User: The target is an HTH arsR-type domain-containing protein from bacteria.

Target sequence: MMKTEEIAKAFKELGHATRLLVFKRLVKAGEKGVSVGTLKDELDIPNSTLSHHISSLVSAGLIKQKREGRVLYCSVEYDKLLSVISFLQDECCIEDTK

Starting binder sequence: QSEAERLAEYVREAEDPEQAANIAWIYYENNNIDEPAAEEAIKLVLKGDLEEAVKKIKAVVEKYEAEKAEEEQQ

Predicted starting complex, target first:
């Protein structure tokens, strides 16, 4: 079970509009992920800005990168995503049974 | 603002040397920059010599951007 501090880090890094868009785009893509070049084209932001956002998501354990030849792919760490969701849902409304 | 200046600002604003190194490292990976000067810059970041590290990072990025610009004109 993830510590509250790890969950907080994930929310901190997702709490930026561009990073949230990048993350959601990667969630949609599934395990194959999306190349860095495709992300750059879709967002139309500077390479340094995109690299910084990617580094923030990687540092929180939310995404990973994998190089296949000359192409670098980003994909979601699915176990981490599920842990964040579970943290929020666990024991939801348990005290309402009274 | 140039790519070099922007990346330098991100590196300076990092919370600790490890995060600063990751910012630079991921930029290099995303742009296929793999040369000795780039590795030397990472070592300087981790050593805590931030201003010298930033100078080397800017030089690496400026060289990369200049080379990219020349290729686009050919």
């Amino acid at each position: 079970m993830m510590k509250t501090e790890e969950i907080a880090k994930a929310f901190k890094e997702l709490g930026h509009a561009t990073r949230l868009l990048v993350f959601k785009r990667l969630v949609k893509a599934g395990e194959k992920g999306v190349s860095v070049g495709t992300l750059k084209d879709e967002l139309d932001i500077p390479n340094s800005t995109l690299s910084h956002h990617i580094s923030s998501l990687v540092s929180a354990g939310l995404i990973k990168q994998k190089r296949e030849g000359r192409v670098l792919y980003c994909s979601v760490e699915y176990d981490k995503l599920l842990s964040v969701i579970s943290f929020l849902q666990d024991e939801c409304c348990i005290e309402d049974t009274k | 603002q140039s790519e070099a200046e922007r990346l330098a600002e991100y590196v300076r604003e990092a919370e600790d040397p490890e995060q600063a190194a990751n910012i630079a490292w991921i930029y290099y990976e995303n742009n296929n920059i793999d040369e000795p000067a780039a590795e030397e810059a990472i070592k300087l970041v981790l050593k805590g010599d931030l201003e010298e590290a930033v100078k080397k990072i800017k030089a690496v990025v400026e060289k990369y951007e200049a080379e990219k610009a020349e290729e686009e004109q050919q």

All structures and binding effects discussed here are computational predictions, with no experimental measurement behind them. The starting binder is the first reference. In the first trial it takes two changes, Glu15→Gln in the loop after helix 1 and Lys68→Glu in helix 4. Is there any binding benefit?

Reply: None is predicted; the pair is a liability, and the reference stays as it was. Glu15 of the binder forms a salt bridge with the target's Lys12. Gln15 has no charge to offer and makes only light contact with target Lys9 and Ser59. Lys68 brushes target Asn47, while Glu68 has no steady contact. The lost charge pairing probably matters most, but this trial doesn't separate the two changes.

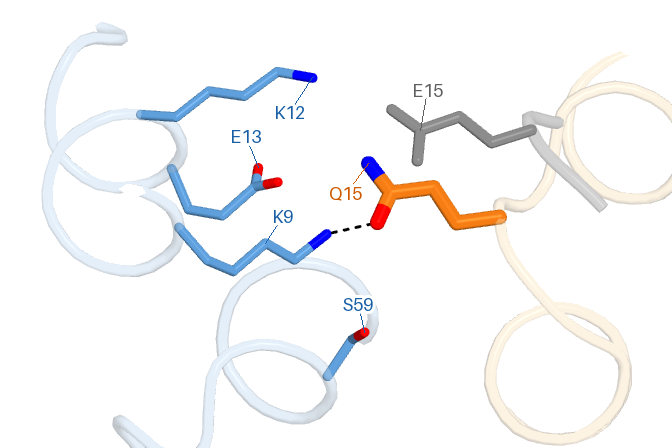
Glu15→Gln beside target residues Lys9, Lys12, Glu13 and Ser59, with the old side chain in gray, the new one in orange and the target in blue. Dashes in these pictures mark polar contacts in a single prediction; the text follows the consensus of the predictions, so the two can differ.

User: The next trial changes only that loop position, Glu15→Arg. Characterise the binding outcome.

Reply: Impaired binding, by prediction, so the starting design is still the reference. The salt bridge with target Lys12 is gone, and Arg15 sits near target Lys9, another positive charge. It does gain a hydrogen bond to target Ser59. The likely reason for the loss is charge: this corner of the target is rich in lysine, which suits an acid and repels a base. With only one change made, the effect belongs to position 15.

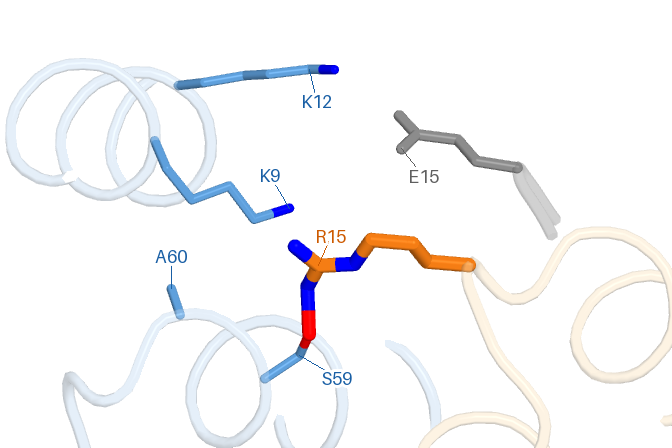
Glu15→Arg beside target residues Lys9, Lys12, Ser59 and Ala60.

User: Now Glu3→Thr in helix 1 together with Asn22→Ala in helix 2. Does the pair leave the binder's affinity intact?

Reply: No, predicted affinity drops, and by a large margin. The reference is kept. Glu3 hydrogen-bonds to both the backbone and the side chain of target Ser48 and packs against that residue. Asn22 only grazes target Ser55. The model finds no reliable placement for the changed binder, so there are no new contacts to read. Thr3 is shorter and uncharged, and probably can't replace what Glu3 does, though the blame can't be divided with certainty.

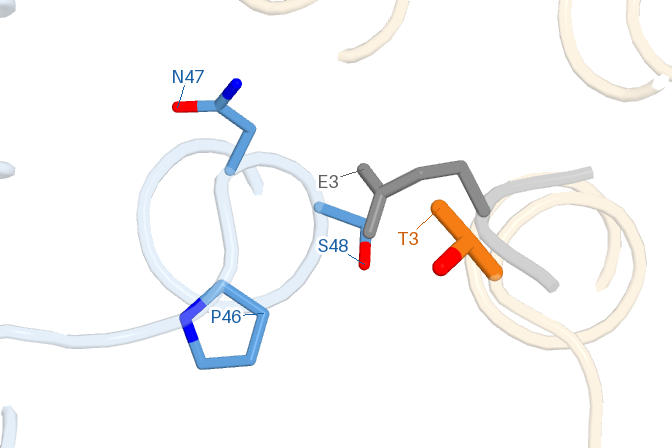
Glu3→Thr beside target residues Pro46, Asn47 and Ser48.

User: Staying in helix 1, take Arg6→Ile with Leu7→Lys. How does this compare with the reference?

Reply: It probably underperforms the reference by a wide margin, and isn't carried forward. Arg6 lies against target Pro46 and Ser48 and hydrogen-bonds to Ser48; Leu7 touches Ser48 lightly. Once both are changed, the predicted pose is no longer dependable. Ile6 can't form a side-chain hydrogen bond, and Lys7 puts a charge where a greasy residue was. Either could contribute, and the trial doesn't say which does.

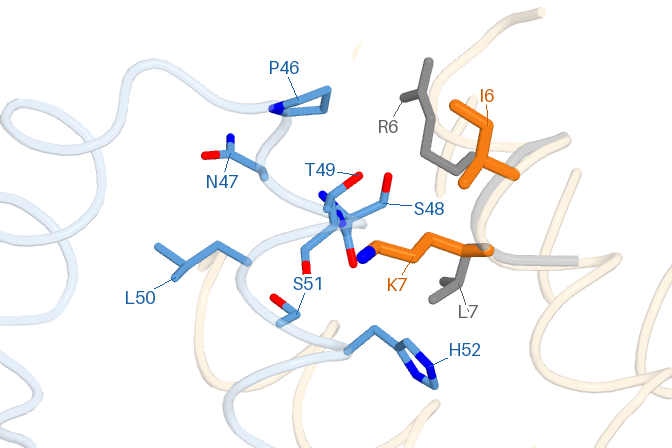
Arg6→Ile and Leu7→Lys, laid onto the earlier design's pose, beside target residues Pro46 to His52.

User: What is the expected outcome of Leu7→Pro plus Tyr10→Phe, both in helix 1?

Reply: Probably much diminished binding, with the reference unchanged. Tyr10 packs on target Thr49 and His52 and hydrogen-bonds to Thr49. Phe10 keeps the aromatic ring but loses the hydroxyl. Pro7 is the more drastic swap, since proline tends to disrupt a helix, and this helix carries several contact residues. That makes Pro7 the likelier culprit, but only as an inference, because the changes came together and no trustworthy pose remains.

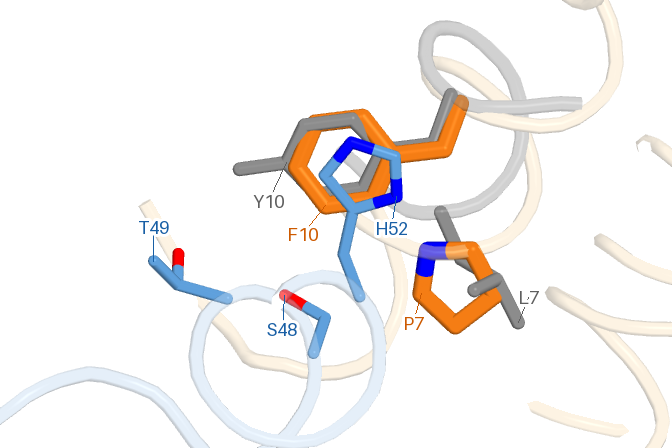
Leu7→Pro and Tyr10→Phe, laid onto the earlier design's pose, beside target residues Ser48, Thr49 and His52.

User: Next, Tyr10→Ser in helix 1 and Tyr27→Met in helix 2. Any benefit?

Reply: None. The pair is predicted to be a serious liability, and the starting design remains the reference. Both tyrosines work at the interface: Tyr10 on target Thr49 and His52, Tyr27 on target Asn47, Ser48 and Ser51. The model can't place the altered binder with confidence. Two aromatic rings disappear at once, and Ser10 in particular is too small to cover the same surface. How much each change costs stays open.

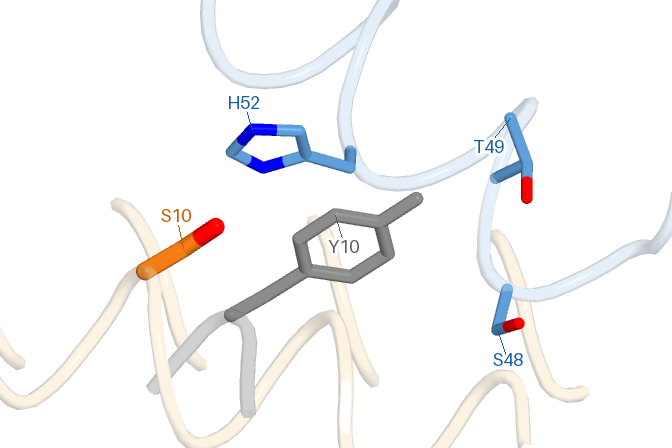
Tyr10→Ser, laid onto the earlier design's pose, beside target residues Ser48, Thr49 and His52.

User: Characterise Glu3→His in helix 1 with Glu29→Phe in helix 2.

Reply: Severely impaired binding is predicted, and the reference holds. Glu3 serves target Ser48, as before. Glu29 makes a salt bridge with target Arg67, and its backbone also hydrogen-bonds to that arginine. Neither His3 nor Phe29 carries the negative charge that was there, and the predicted pose becomes unreliable. Losing the acid opposite Arg67 is a plausible cause, but the loss at position 3 may count as well.

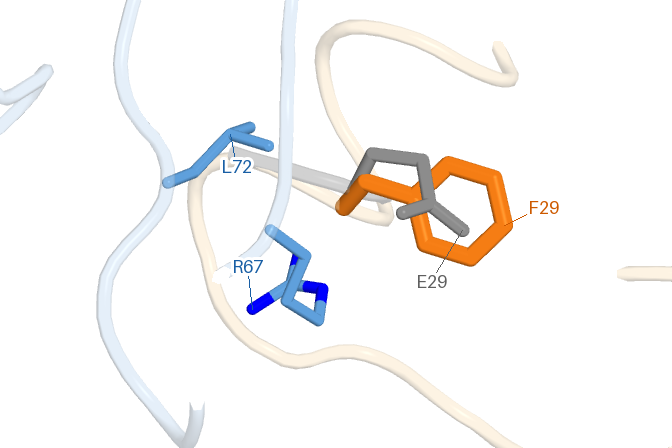
Glu29→Phe, laid onto the earlier design's pose, beside target residues Arg67 and Leu72.

User: A subtler trial: Ile26→Leu alone, in helix 2. Is affinity left intact?

Reply: No, it is predicted to drop, so Ile26 stays. Ile26 nestles against target Ser51, Ile54, Ser55 and Val58. Leu26 keeps the first three but loses Val58, even as the binder's Asn22 gains a hydrogen bond to target Ser55. The two side chains are equally greasy and equal in size but branch differently, so shape is the probable issue in this small hydrophobic patch.

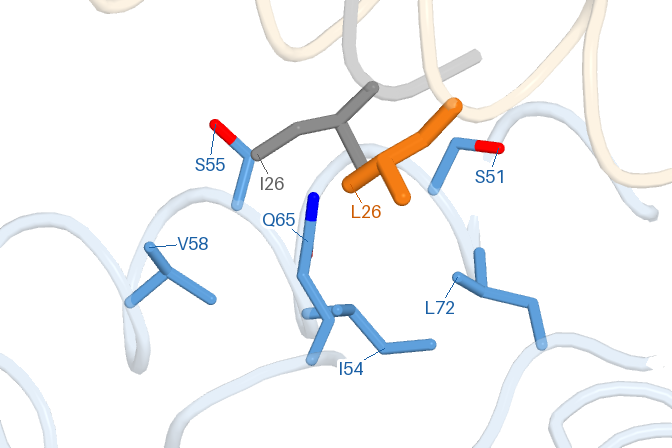
Ile26→Leu beside target residues Ser51, Ile54, Ser55, Val58, Gln65 and Leu72.

User: Back to helix 1 for Arg6→His, on its own. Evaluate it against the reference.

Reply: It probably underperforms, and Arg6 is retained. His6 makes only slight contact with target Ser48, losing the hydrogen bond there and the packing on Pro46. Tyr10 also gives up its hydrogen bond to target Thr49. Some new hydrogen bonds appear in helix 2, including one from Asn30 to the backbone of target Gly37, but they don't make up the difference. Histidine's shorter reach is the likely reason.

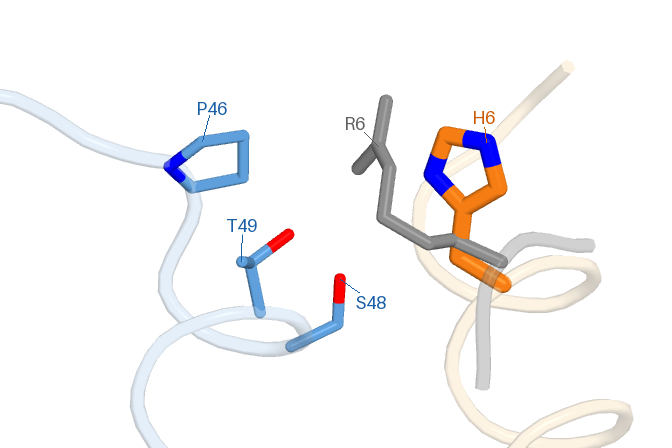
Arg6→His beside target residues Pro46, Ser48 and Thr49.

User: What should we expect from Tyr10→Ala in helix 1 with Ile42→Val in helix 3?

Reply: Probably far weaker binding; the reference doesn't move. Ile42 has no steady contact with the target, and Ile→Val is a mild swap. Tyr10, by contrast, covers target Thr49 and His52, and Ala10 removes nearly all of that side chain. The lost ring is the natural suspect for a pose that can no longer be trusted, although the pairing leaves this short of proof.

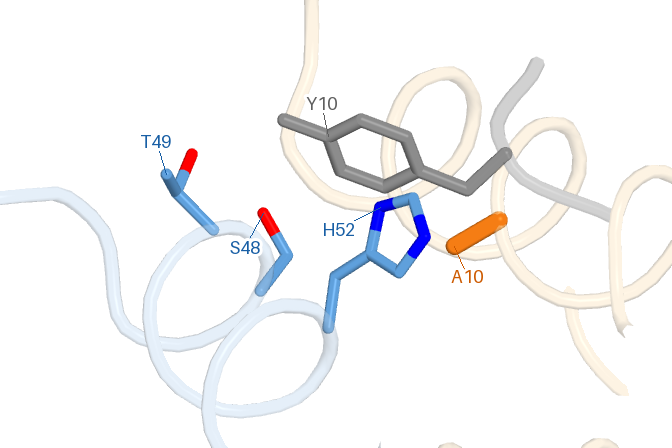
Tyr10→Ala beside target residues Ser48, Thr49 and His52.

User: Suppose position 10 stays bulky and greasy: Tyr10→Ile, with Gln19→Asp in helix 2. Any benefit?

Reply: None; it is predicted to be a large liability and isn't adopted. Here the pose survives, so the contacts can be compared. Ile10 packs on target Ser48 and His52 but loses Thr49, both the packing and the hydrogen bond. Asp19 touches target Ser55 and Ser59 as lightly as Gln19 did. Ile10 lacks a flat aromatic ring, which may be why it is a poor stand-in, but Asp19's new charge can't be excluded.

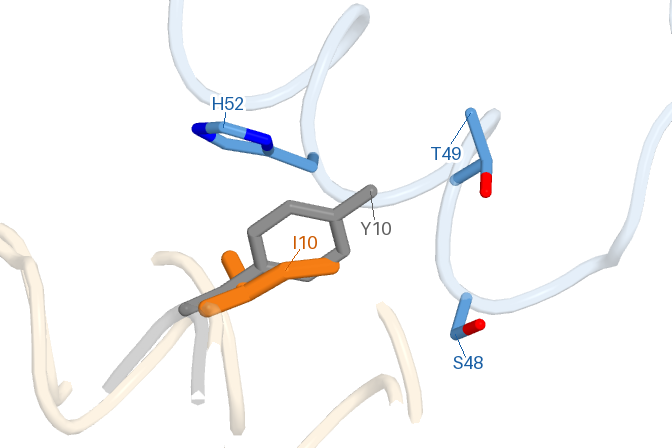
Tyr10→Ile beside target residues Ser48, Thr49 and His52.

User: Now two helix 2 changes, Asn22→Met and Tyr27→Leu. Characterise the outcome.

Reply: Strongly impaired binding, as modelled, with no change of reference. Asn22 barely meets target Ser55, whereas Tyr27 lies across target Asn47, Ser48 and Ser51. No dependable pose results. Tyr27 faces a mostly polar surface, and Leu27 offers neither a ring nor a hydroxyl, so it is a reasonable suspect. Met22 adds an exposed greasy side chain and may share the blame.

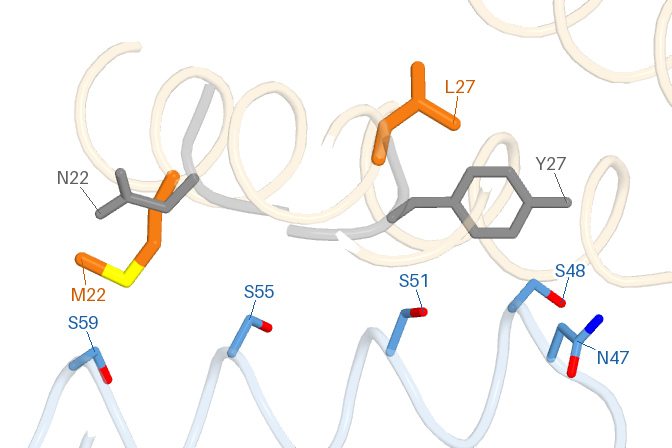
Asn22→Met and Tyr27→Leu, laid onto the earlier design's pose, beside target residues Asn47, Ser48, Ser51, Ser55 and Ser59.

User: Position 3 again, this time Glu3→Asp alone. Does affinity stay intact?

Reply: No, predicted affinity actually increases, and the design with Asp3 becomes the new reference. Asp3 keeps everything Glu3 did: hydrogen bonds to the backbone and side chain of target Ser48, and packing on it. The only listed gain is elsewhere, where the binder's Asn31 now packs on target Asn47. Asp keeps the acid on a shorter side chain, which seems to suit this spot, but the contacts don't fully explain the improvement.

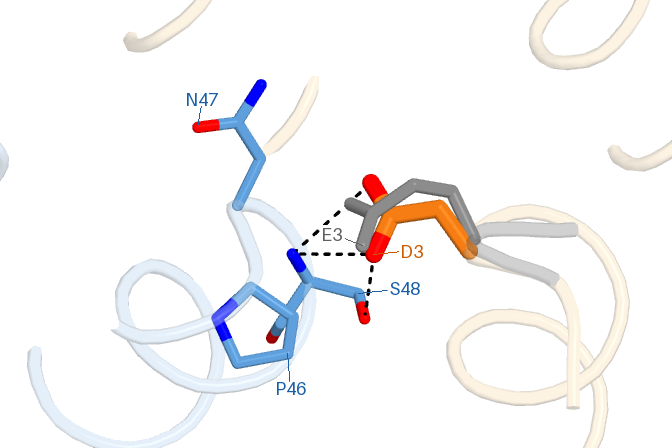
Glu3→Asp beside target residues Pro46, Asn47 and Ser48.

User: On that new reference, try Tyr10→Phe by itself. How does it compare?

Reply: It probably matches the reference, which therefore stays in place with Tyr10. Phe10 packs on the same target residues, Ser48, Thr49 and His52. The ring appears to do most of the work, with the hydroxyl dispensable. This also sharpens the earlier trial that paired Phe10 with Pro7: since Phe10 alone is tolerated here, Pro7 looks the more likely cause of that failure.

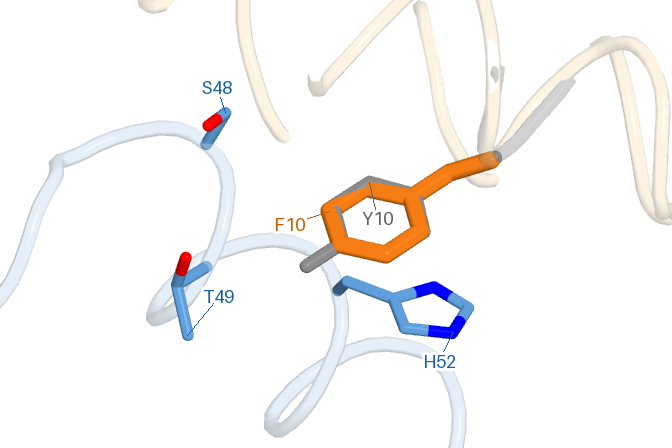
Tyr10→Phe beside target residues Ser48, Thr49 and His52.

User: What is expected of Glu29→Ala with Asn31→Gln, both in helix 2?

Reply: Probably diminished binding, so neither is kept. Ala29 loses the salt bridge and backbone hydrogen bond to target Arg67, and packs on target Leu72 instead. Gln31 preserves Asn31's hydrogen bond and packing on target Asn47. That points towards position 29, where the charge partner for Arg67 is missing. Other contacts shift too, including Arg6's lost hydrogen bond to Ser48, so the inference is not airtight.

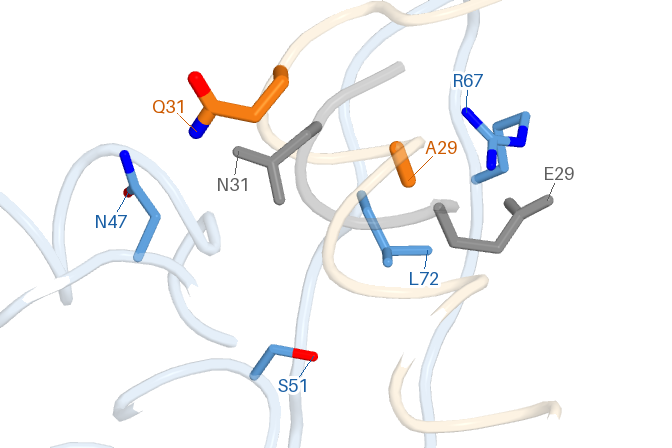
Glu29→Ala and Asn31→Gln beside target residues Asn47, Ser51, Arg67 and Leu72.

User: And Tyr10→Glu in helix 1 with Glu29→Lys in helix 2? Any benefit?

Reply: None; a severe liability is predicted, and the Asp3 design remains the reference. Glu10 replaces the ring that packs on target Ser48, Thr49 and His52. Lys29 would set a positive charge towards target Arg67, where an acid had been. Both swaps look unfavorable on simple chemistry, and the pose is no longer reliable, so their separate costs can't be read.

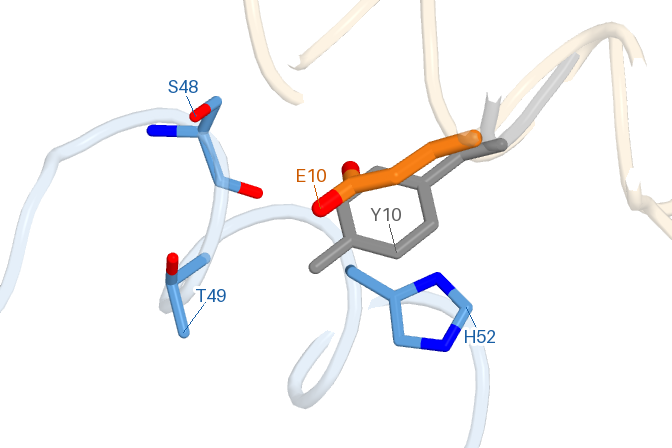
Tyr10→Glu beside target residues Ser48, Thr49 and His52.

User: Then Asn22→Arg in helix 2 with Asn32→Asp in the loop that follows it. Evaluate the pair.

Reply: It probably outperforms the reference, and both changes are carried forward. Asn22 had no steady contact; Arg22 packs on target Ser55, Val58 and Ser59. Asn32 hydrogen-bonded to target Arg67, and Asp32 makes a salt bridge with it. Gln19 gains a hydrogen bond to target Ser55, while Asn30 loses one to Ser51. Longer reach at 22 and opposite charge at 32 both fit the gain, but their shares are unknown.

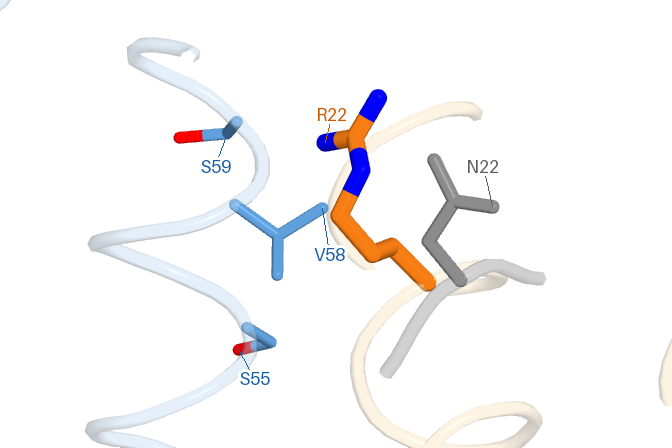
Asn22→Arg beside target residues Ser55, Val58 and Ser59.

User: Which design is the overall best, then?

Reply: The one from that last trial, carrying Glu3→Asp, Asn22→Arg and Asn32→Asp. It is predicted to bind far better than the starting design, with a confidently modelled interface.

Best binder sequence: QSDAERLAEYVREAEDPEQAARIAWIYYENNDIDEPAAEEAIKLVLKGDLEEAVKKIKAVVEKYEAEKAEEEQQ

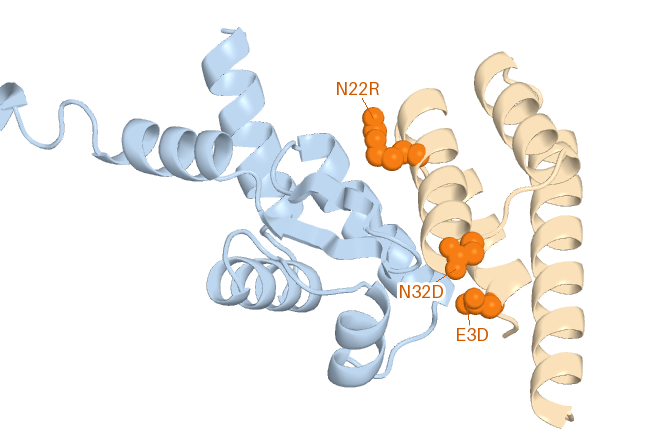
The whole final complex, with the target in pale blue, the binder in pale orange and the side chains that differ from the start as orange spheres.

User: What does this target want from a binder?

Reply: The predictions favor acids opposite its basic residues. Glu15 faces Lys9 and Lys12, and both Gln and Arg there do worse, though Gln was tried only in a pair. Glu29 and Asp32 face Arg67; every replacement of Glu29 came in a losing pair, and Asp32 arrived in a winning one.

Around target Ser48, they favor a short acid at position 3 and Arg at position 6, where His alone is worse. Position 10 wants an aromatic ring: Phe equals Tyr, while Ser, Ala, Ile and Glu all appear in pairs that fare far worse. Tyr27 is best kept, though its replacements were never tested alone.

In the patch formed by target Ser51, Ile54, Ser55 and Val58, Ile26 is favored over Leu. Next to it, a long Arg22 looks promising, with its own share of the gain unproven.

The things to avoid are positive charge near Lys9, Lys12 or Arg67, loss of the ring at position 10, and, probably, proline inside helix 1.